# Reading a minibinder interface, substitution by substitution

The target is a DUF4256 domain-containing protein from the Terrabacteria group: MSENINKVEQDRLLKVLKERFEKHVKRHQTVSWDDILSHLSEDHIYSIYHMELTGGQPDAVCFENNLFFVDMAKETPKDRRSICYDKKARLGRKKFPPKTSVLEMAEEMKIEVLDKDMYMKLQEIEDIDLKTSSWIKTPENIRKLGGALYGDKRYNETFIYHNGADSYYGVRGFRGYIKIY

The starting design is a 73-residue minibinder: GFQPTMEDLQDFANEEEDEIIAWLREIGAGTPEAAQELIEHFERLKRTTHDHEVAYDAGKAVEKLRAIRRRLQ

A model of the two together, with the target as the first chain:
Amino acid sequence: MSENINKVEQDRLLKVLKERFEKHVKRHQTVSWDDILSHLSEDHIYSIYHMELTGGQPDAVCFENNLFFVDMAKETPKDRRSICYDKKARLGRKKFPPKTSVLEMAEEMKIEVLDKDMYMKLQEIEDIDLKTSSWIKTPENIRKLGGALYGDKRYNETFIYHNGADSYYGVRGFRGYIKIY
Amino acid sequence: GFQPTMEDLQDFANEEEDEIIAWLREIGAGTPEAAQELIEHFERLKRTTHDHEVAYDAGKAVEKLRAIRRRLQ
């Protein structure tokens, strides 16, 4: 039930995505819209739909010989902010443990959280997170010690920071992606 | 006096007014005077911090605490 999007909603999403694709040529100079459509599965559409529904602006991005849909909203989407990194972190808060987390939302949406390498590459394509910040997929060796990574762009420079995985702020959220091929 | 932590900042900035009021009353700080002291604390934090995320949430906490102060009167 929740995994399928009706045909009318799918057609509406695809129109929005096509218009966004055509408006941002530099994100995907190596692929055509028809090539993208030929590779989109129902699972891909589900994930892209949920990025859109939560306030993102997913768009096609090429890295080397791979095609992704990545949340390219200018700032981290509001409905994905004020959020701890994972379940363990949110359940560790004493007064008001949040009802979800970055990793839990990403799993429900069937998307990946941007890792450091992808985040840096996106910032080379387009300025993002000039006023907000994004949690970054955190390596286990750092997470085991209680921390998690996040990034933003300030002073025309991209920064990767750390904070406790249980911290959360109104301007810190996350960005997701899926690999198409 | 009462010294808010960073966890308190995050909570006041991001949680619902009714939940914050209930918690303030539980710890004996559910008065307009206590709310005013918290407002002044977060106004100072907003002015002095170099952390954009802290400044943003301090502003949200002030707005929420002002609404709460009115409700506590």

The site consists mostly of target loops. One presents Arg93, Lys95 and Phe96 to the binder's helices 1 and 2 and the loop between them. Another, running from Asp166 to Arg172, offers the aromatic rings of Tyr168 and Tyr169 and meets helices 1 and 4.

All structures and outcomes here are computed, so every effect on binding is a prediction, not a measurement. Each trial is compared with the parent, the best design up to that point.

## 1. E15V

Glu15, in the binder's loop after helix 1, rests against target Phe96 and hydrogen-bonds to target Tyr168. E15V is predicted to bind more tightly and becomes the parent.

Valine gives up the hydrogen bond but stays against Phe96, which binder Ile20 now also touches. A compact nonpolar group probably suits this ring better than a carboxylate does.

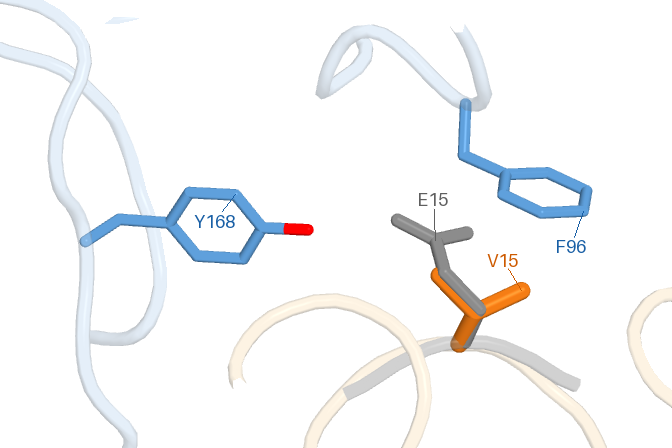
E15V beside target Phe96 and Tyr168, with the old side chain in gray, the new one in orange and target residues in blue. Throughout, dashed lines are the polar contacts of just the one model drawn; the description keeps to bonds found in a majority of the models.

## 2. E19A

E19A shortens binder Glu19, a helix 2 residue that also touches target Phe96. Computed binding is essentially unchanged, and the parent stays.

Alanine still reaches the ring, suggesting that the rest of the glutamate adds little.

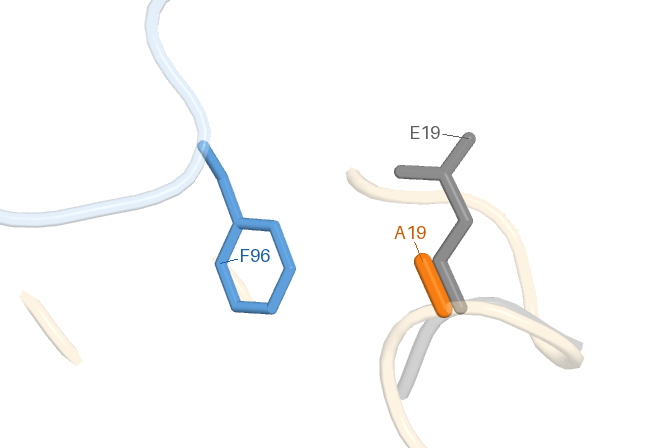
E19A beside target Phe96.

## 3. E7Q/W23Y/K60R

In the binder, Glu7 on helix 1 lies against target Arg93, forming a salt bridge and a backbone hydrogen bond with it. Trp23 on helix 2 contacts target Lys95 and Phe96, while Lys60 on helix 4 grazes target Ser82 and Gly170. The combination outperforms the parent in silico, and all three substitutions are carried forward.

Gln7 keeps its other Arg93 contacts but trades the salt bridge for a hydrogen bond to target Asp166. Tyr23 and Arg60 touch what their predecessors did. Elsewhere, binder Ile20 leaves target Phe96, and binder His52 leaves target Arg154. These contacts do not clearly explain the gain, and no single substitution can be credited.

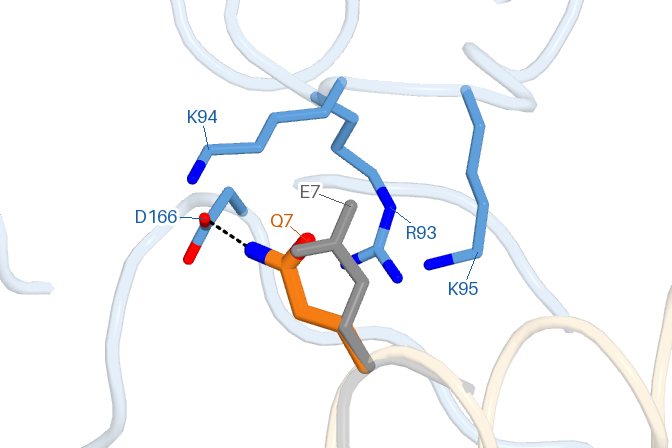
E7Q with target Arg93, Lys94, Lys95 and Asp166.

## 4. Q7D

Binder Gln7, which contacts target Arg93 and Asp166, changes to aspartate. The modelled interface improves, making this the new parent.

Asp7 exchanges glutamine's contacts for a salt bridge to Arg93. Binder Gln10 gains a hydrogen bond to the backbone of target Tyr168, and binder Asp11 settles against target Lys95. A short acid may pair with the arginine while letting helix 1 sit more snugly.

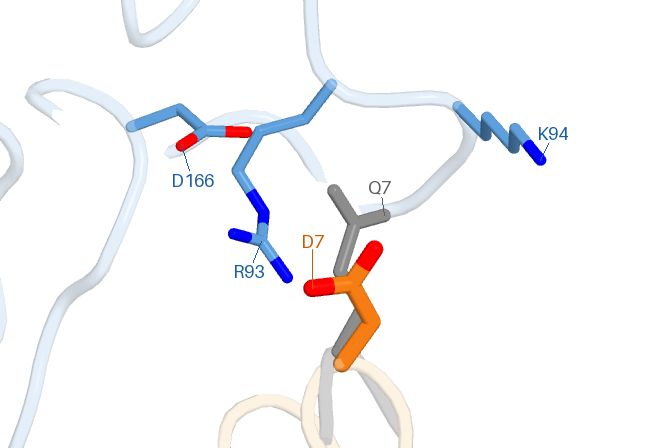
Q7D with target Arg93, Lys94 and Asp166.

## 5. Q10V

Gln10, on binder helix 1, lies along target residues Ser167 to Tyr169 and hydrogen-bonds to the target's Arg93, Tyr169 and Tyr168 backbone. With Q10V, computed binding goes down sharply, so the parent is retained.

Valine touches both tyrosines but cannot hydrogen-bond through its side chain, which probably breaks a polar link between the two target loops.

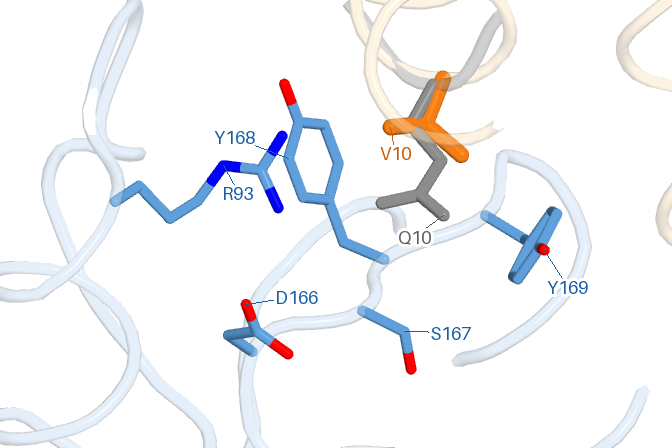
Q10V among target Arg93, Ser167, Tyr168 and Tyr169.

## 6. E53W

Glu53, on binder helix 4, forms a salt bridge with target Arg172, hydrogen-bonds to target Ser133, and nestles against target Tyr150, Tyr169 and Val171. E53W underperforms badly in silico and is dropped.

The variant cannot be placed reliably on the target, leaving its contacts unknown. A bulky, neutral indole plausibly fits poorly where an acid paired with arginine.

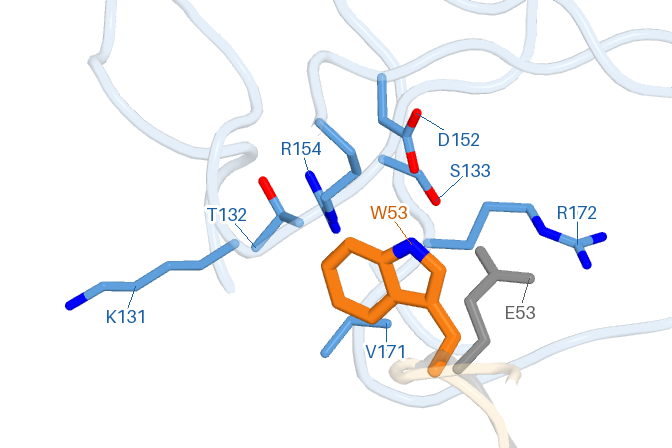
E53W laid onto the parent's pose, near target Lys131, Ser133, Asp152, Arg154, Val171 and Arg172.

## 7. Q10A

Q10A puts a methyl group where binder Gln10 links target Arg93 with Tyr168 and Tyr169. The variant is predicted to bind far more weakly and is set aside.

Alanine reaches only Tyr168, and binder Glu53 loses touch with target Tyr150. Missing hydrogen bonds and reduced packing probably both contribute.

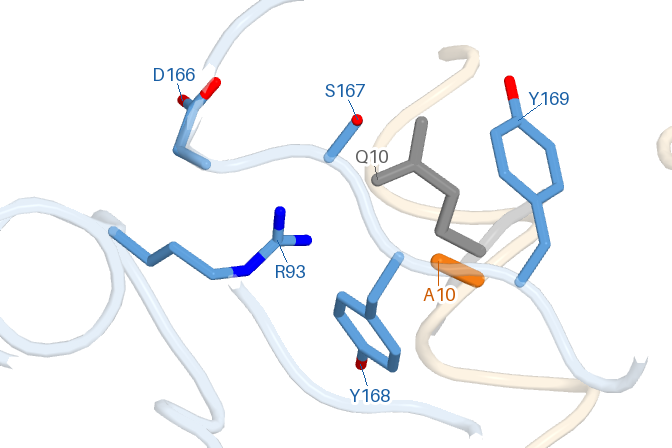
Q10A among target Arg93, Ser167, Tyr168 and Tyr169.

## 8. M6L/N14H/V15N

On binder helix 1, Met6 brushes target Tyr169, while Asn14 hydrogen-bonds to target Ser82 and touches target Tyr168. In the following loop, Val15 rests on target Phe96. The modelled interface deteriorates severely, and none of the substitutions is kept.

Leu6 makes no lasting contact, His14 keeps asparagine's partners and adds Tyr169, and Asn15 remains on Phe96. Binder Gln10 loses its packing against Tyr169, binder Asp11 its hydrogen bond to Tyr168, and binder Glu53 its contact with target Tyr150. Histidine may crowd its neighbours, or a polar amide may suit Phe96 poorly, but the effects cannot be separated.

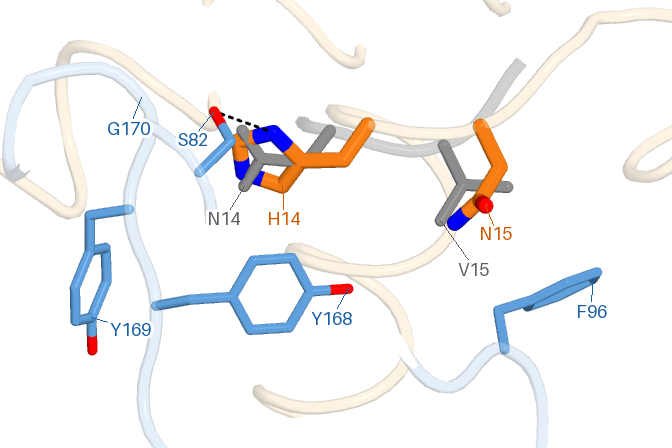
N14H/V15N with target Ser82, Phe96, Tyr168 and Tyr169.

## 9. D11N

Asp11, on binder helix 1, forms salt bridges with target Arg93 and Lys95, touches target Phe96 and hydrogen-bonds to target Tyr168. D11N is expected to reduce affinity greatly, so aspartate stays.

Asparagine keeps the aromatic partners but loses the salt bridges. Binder Asp8 also loses its bridge to Lys95, and binder Gln10 its bond to the Tyr168 backbone. Because the shape hardly changes, charge is the likely cause.

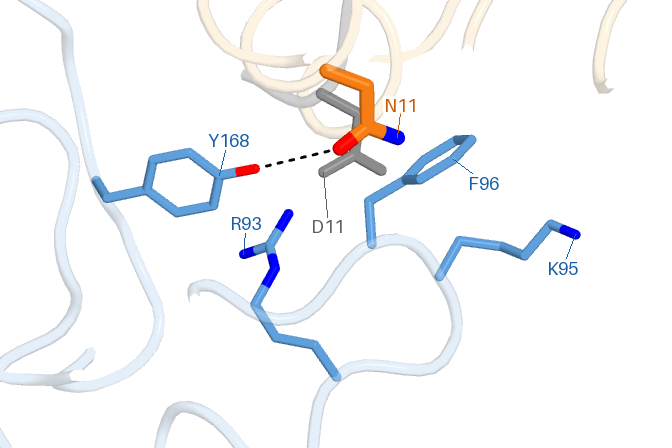
D11N with target Arg93, Lys95, Phe96 and Tyr168.

## 10. Q10F

An aromatic ring replaces the amide of binder Gln10, the hydrogen-bonding partner of target Arg93, Tyr168 and Tyr169. Q10F underperforms in silico and is not adopted.

Phenylalanine covers target Ser167 to Tyr169 without those bonds. Binder Asn14 gains a bond to the Tyr168 backbone, but binder Asp11 loses packing with target Lys95. Binder Glu53 loses packing with target Tyr150 and Arg172 and nears the like-charged target Asp152. The ring's broader contact may explain why it costs less than valine or alanine.

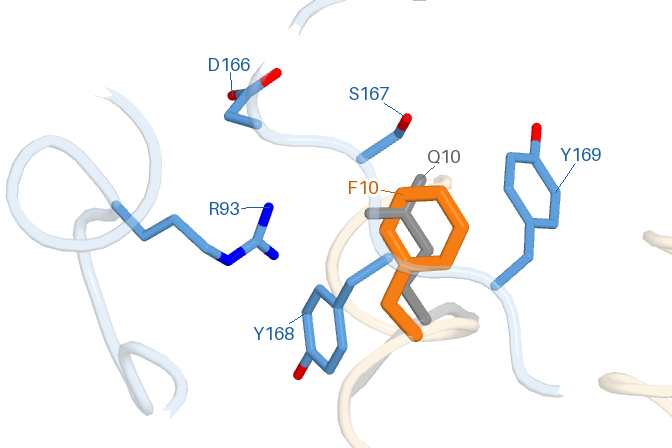
Q10F among target Arg93, Ser167, Tyr168 and Tyr169.

## 11. D7T

Binder Asp7, salt-bridged to target Arg93, becomes threonine. Computed binding falls steeply, and the parent stands.

Thr7 only skims the arginine. The Gln10 and Asp11 contacts that the binder gained in trial 4 disappear, as does its Glu53 contact with target Tyr150. This suggests that shortness without charge is not enough here.

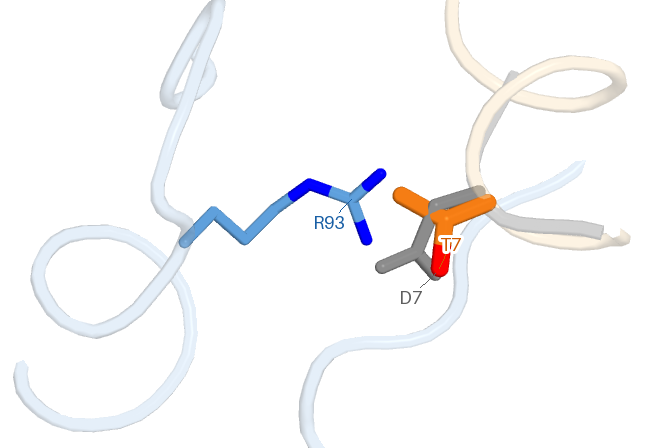
D7T beside target Arg93.

## 12. R60Q

Arg60, on binder helix 4, makes only glancing contact with target Ser82 and Gly170. R60Q performs about the same in silico, so the parent keeps arginine.

Glutamine has no persistent partner on the target, consistent with a peripheral position.

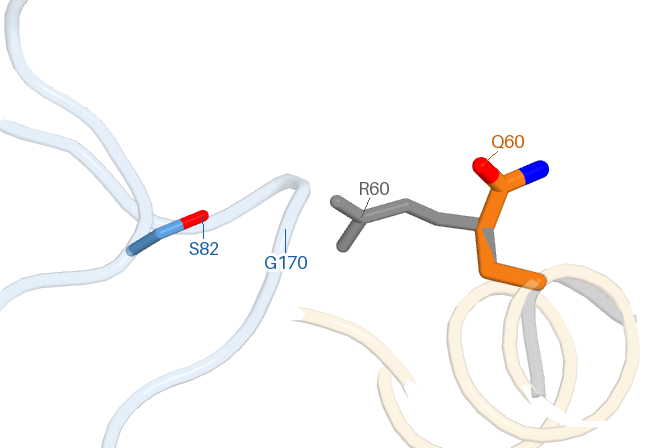
R60Q near target Ser82 and Gly170.

## 13. Y23W/E53D/L65F

Binder Tyr23 lies against target Lys95 and Phe96, binder Glu53 bonds to target Ser133 and Arg172, and Leu65 on helix 4 has no regular target contact. Together the substitutions are expected to reduce affinity, and they are discarded.

Trp23 keeps tyrosine's partners, and Phe65 gains none. Asp53 retains the Arg172 salt bridge but loses the Ser133 bond and the packing with target Tyr150 and Arg172. Its shorter reach is a plausible cause, though the other substitutions may contribute.

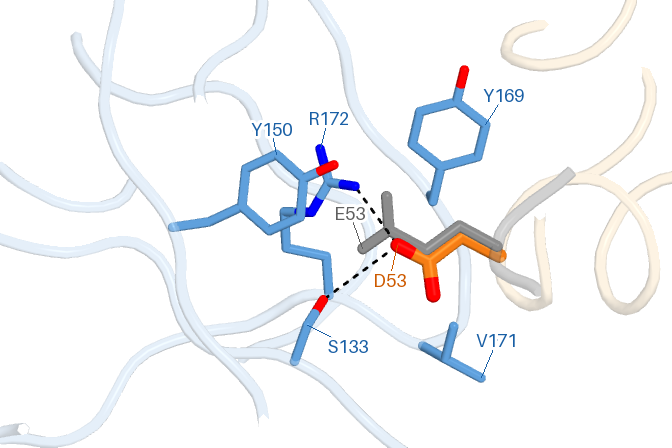
E53D with target Ser133, Tyr150, Tyr169, Val171 and Arg172.

## 14. V54M

Val54, on binder helix 4, sits against target Tyr169. V54M is predicted to bind much more weakly, so valine remains.

Methionine touches the same tyrosine, and the contacts do not explain the loss. A long, flexible chain may simply fit less well.

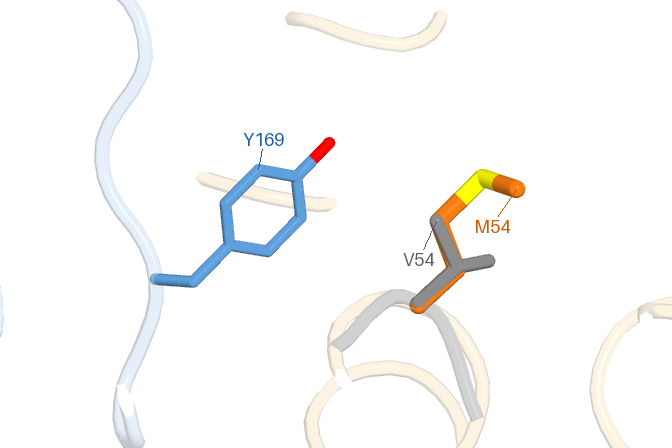
V54M beside target Tyr169.

## 15. Q10E/V15L/D57I

Binder Gln10 bonds to target Arg93, Tyr168 and Tyr169, and binder Val15 touches target Phe96. Asp57 on helix 4 rests on Tyr169 and hydrogen-bonds to the backbone of target Gly170. This variant underperforms by a wide margin in silico and is not kept.

No dependable binding geometry emerges. Isoleucine's side chain cannot make aspartate's hydrogen bond, which might matter, but any of the substitutions could be responsible.

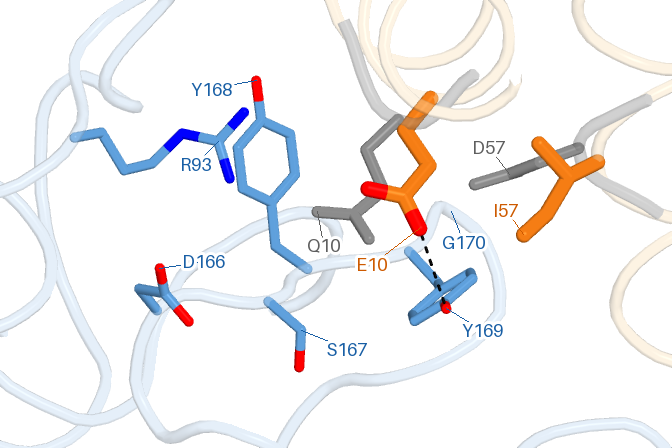
Q10E/D57I with target Arg93, Tyr168, Tyr169 and Gly170.

## 16. Q10T

Q10T places a small polar residue where binder Gln10 spans target Arg93, Tyr168 and Tyr169. The modelled interface deteriorates greatly, leaving the parent in place.

Threonine touches both tyrosines but makes none of glutamine's hydrogen bonds, and binder Asp11 loses packing with target Lys95. Polarity apparently needs sufficient reach here.

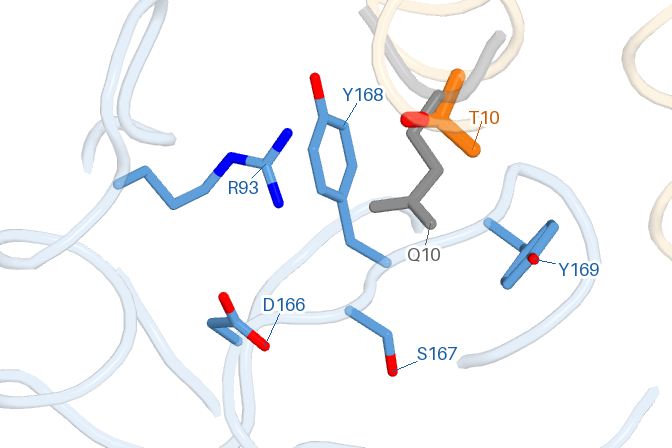
Q10T among target Arg93, Ser167, Tyr168 and Tyr169.

## What the target wants from a binder

The best design, from trial 4, carries E7D/E15V/W23Y/K60R relative to the start. It is predicted to bind far more tightly than the starting design, and its interface is modelled with confidence.

Its sequence is: GFQPTMDDLQDFANVEEDEIIAYLREIGAGTPEAAQELIEHFERLKRTTHDHEVAYDAGRAVEKLRAIRRRLQ

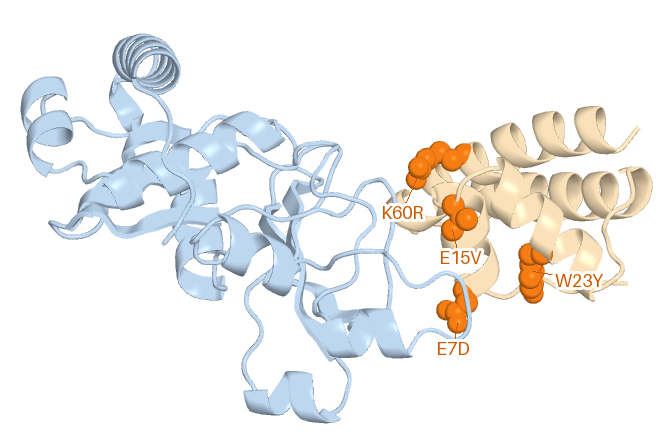
The final complex, with the target in pale blue, the binder in pale orange and side chains that differ from the start as orange spheres.

The predictions favor an acidic face on binder helix 1, with Asp7, Asp11 and the untested Asp8 opposite target Arg93 and Lys95. Binder position 10 does best with glutamine, whose long, polar side chain links the two main target loops. Around target Phe96, the favored binder has nonpolar Val15 and aromatic Tyr23.

On helix 4, the predictions favor Glu53 reaching target Ser133 and Arg172, and compact Val54 against target Tyr169. Binder Asn14, Tyr56 and Asp57 complete the interface, though none is tested alone, while positions 19 and 60 tolerate the substitutions tried.

The models argue against neutralizing the binder's Asp7 or Asp11, putting short or nonpolar residues at position 10, and adding bulk at positions 53 or 54.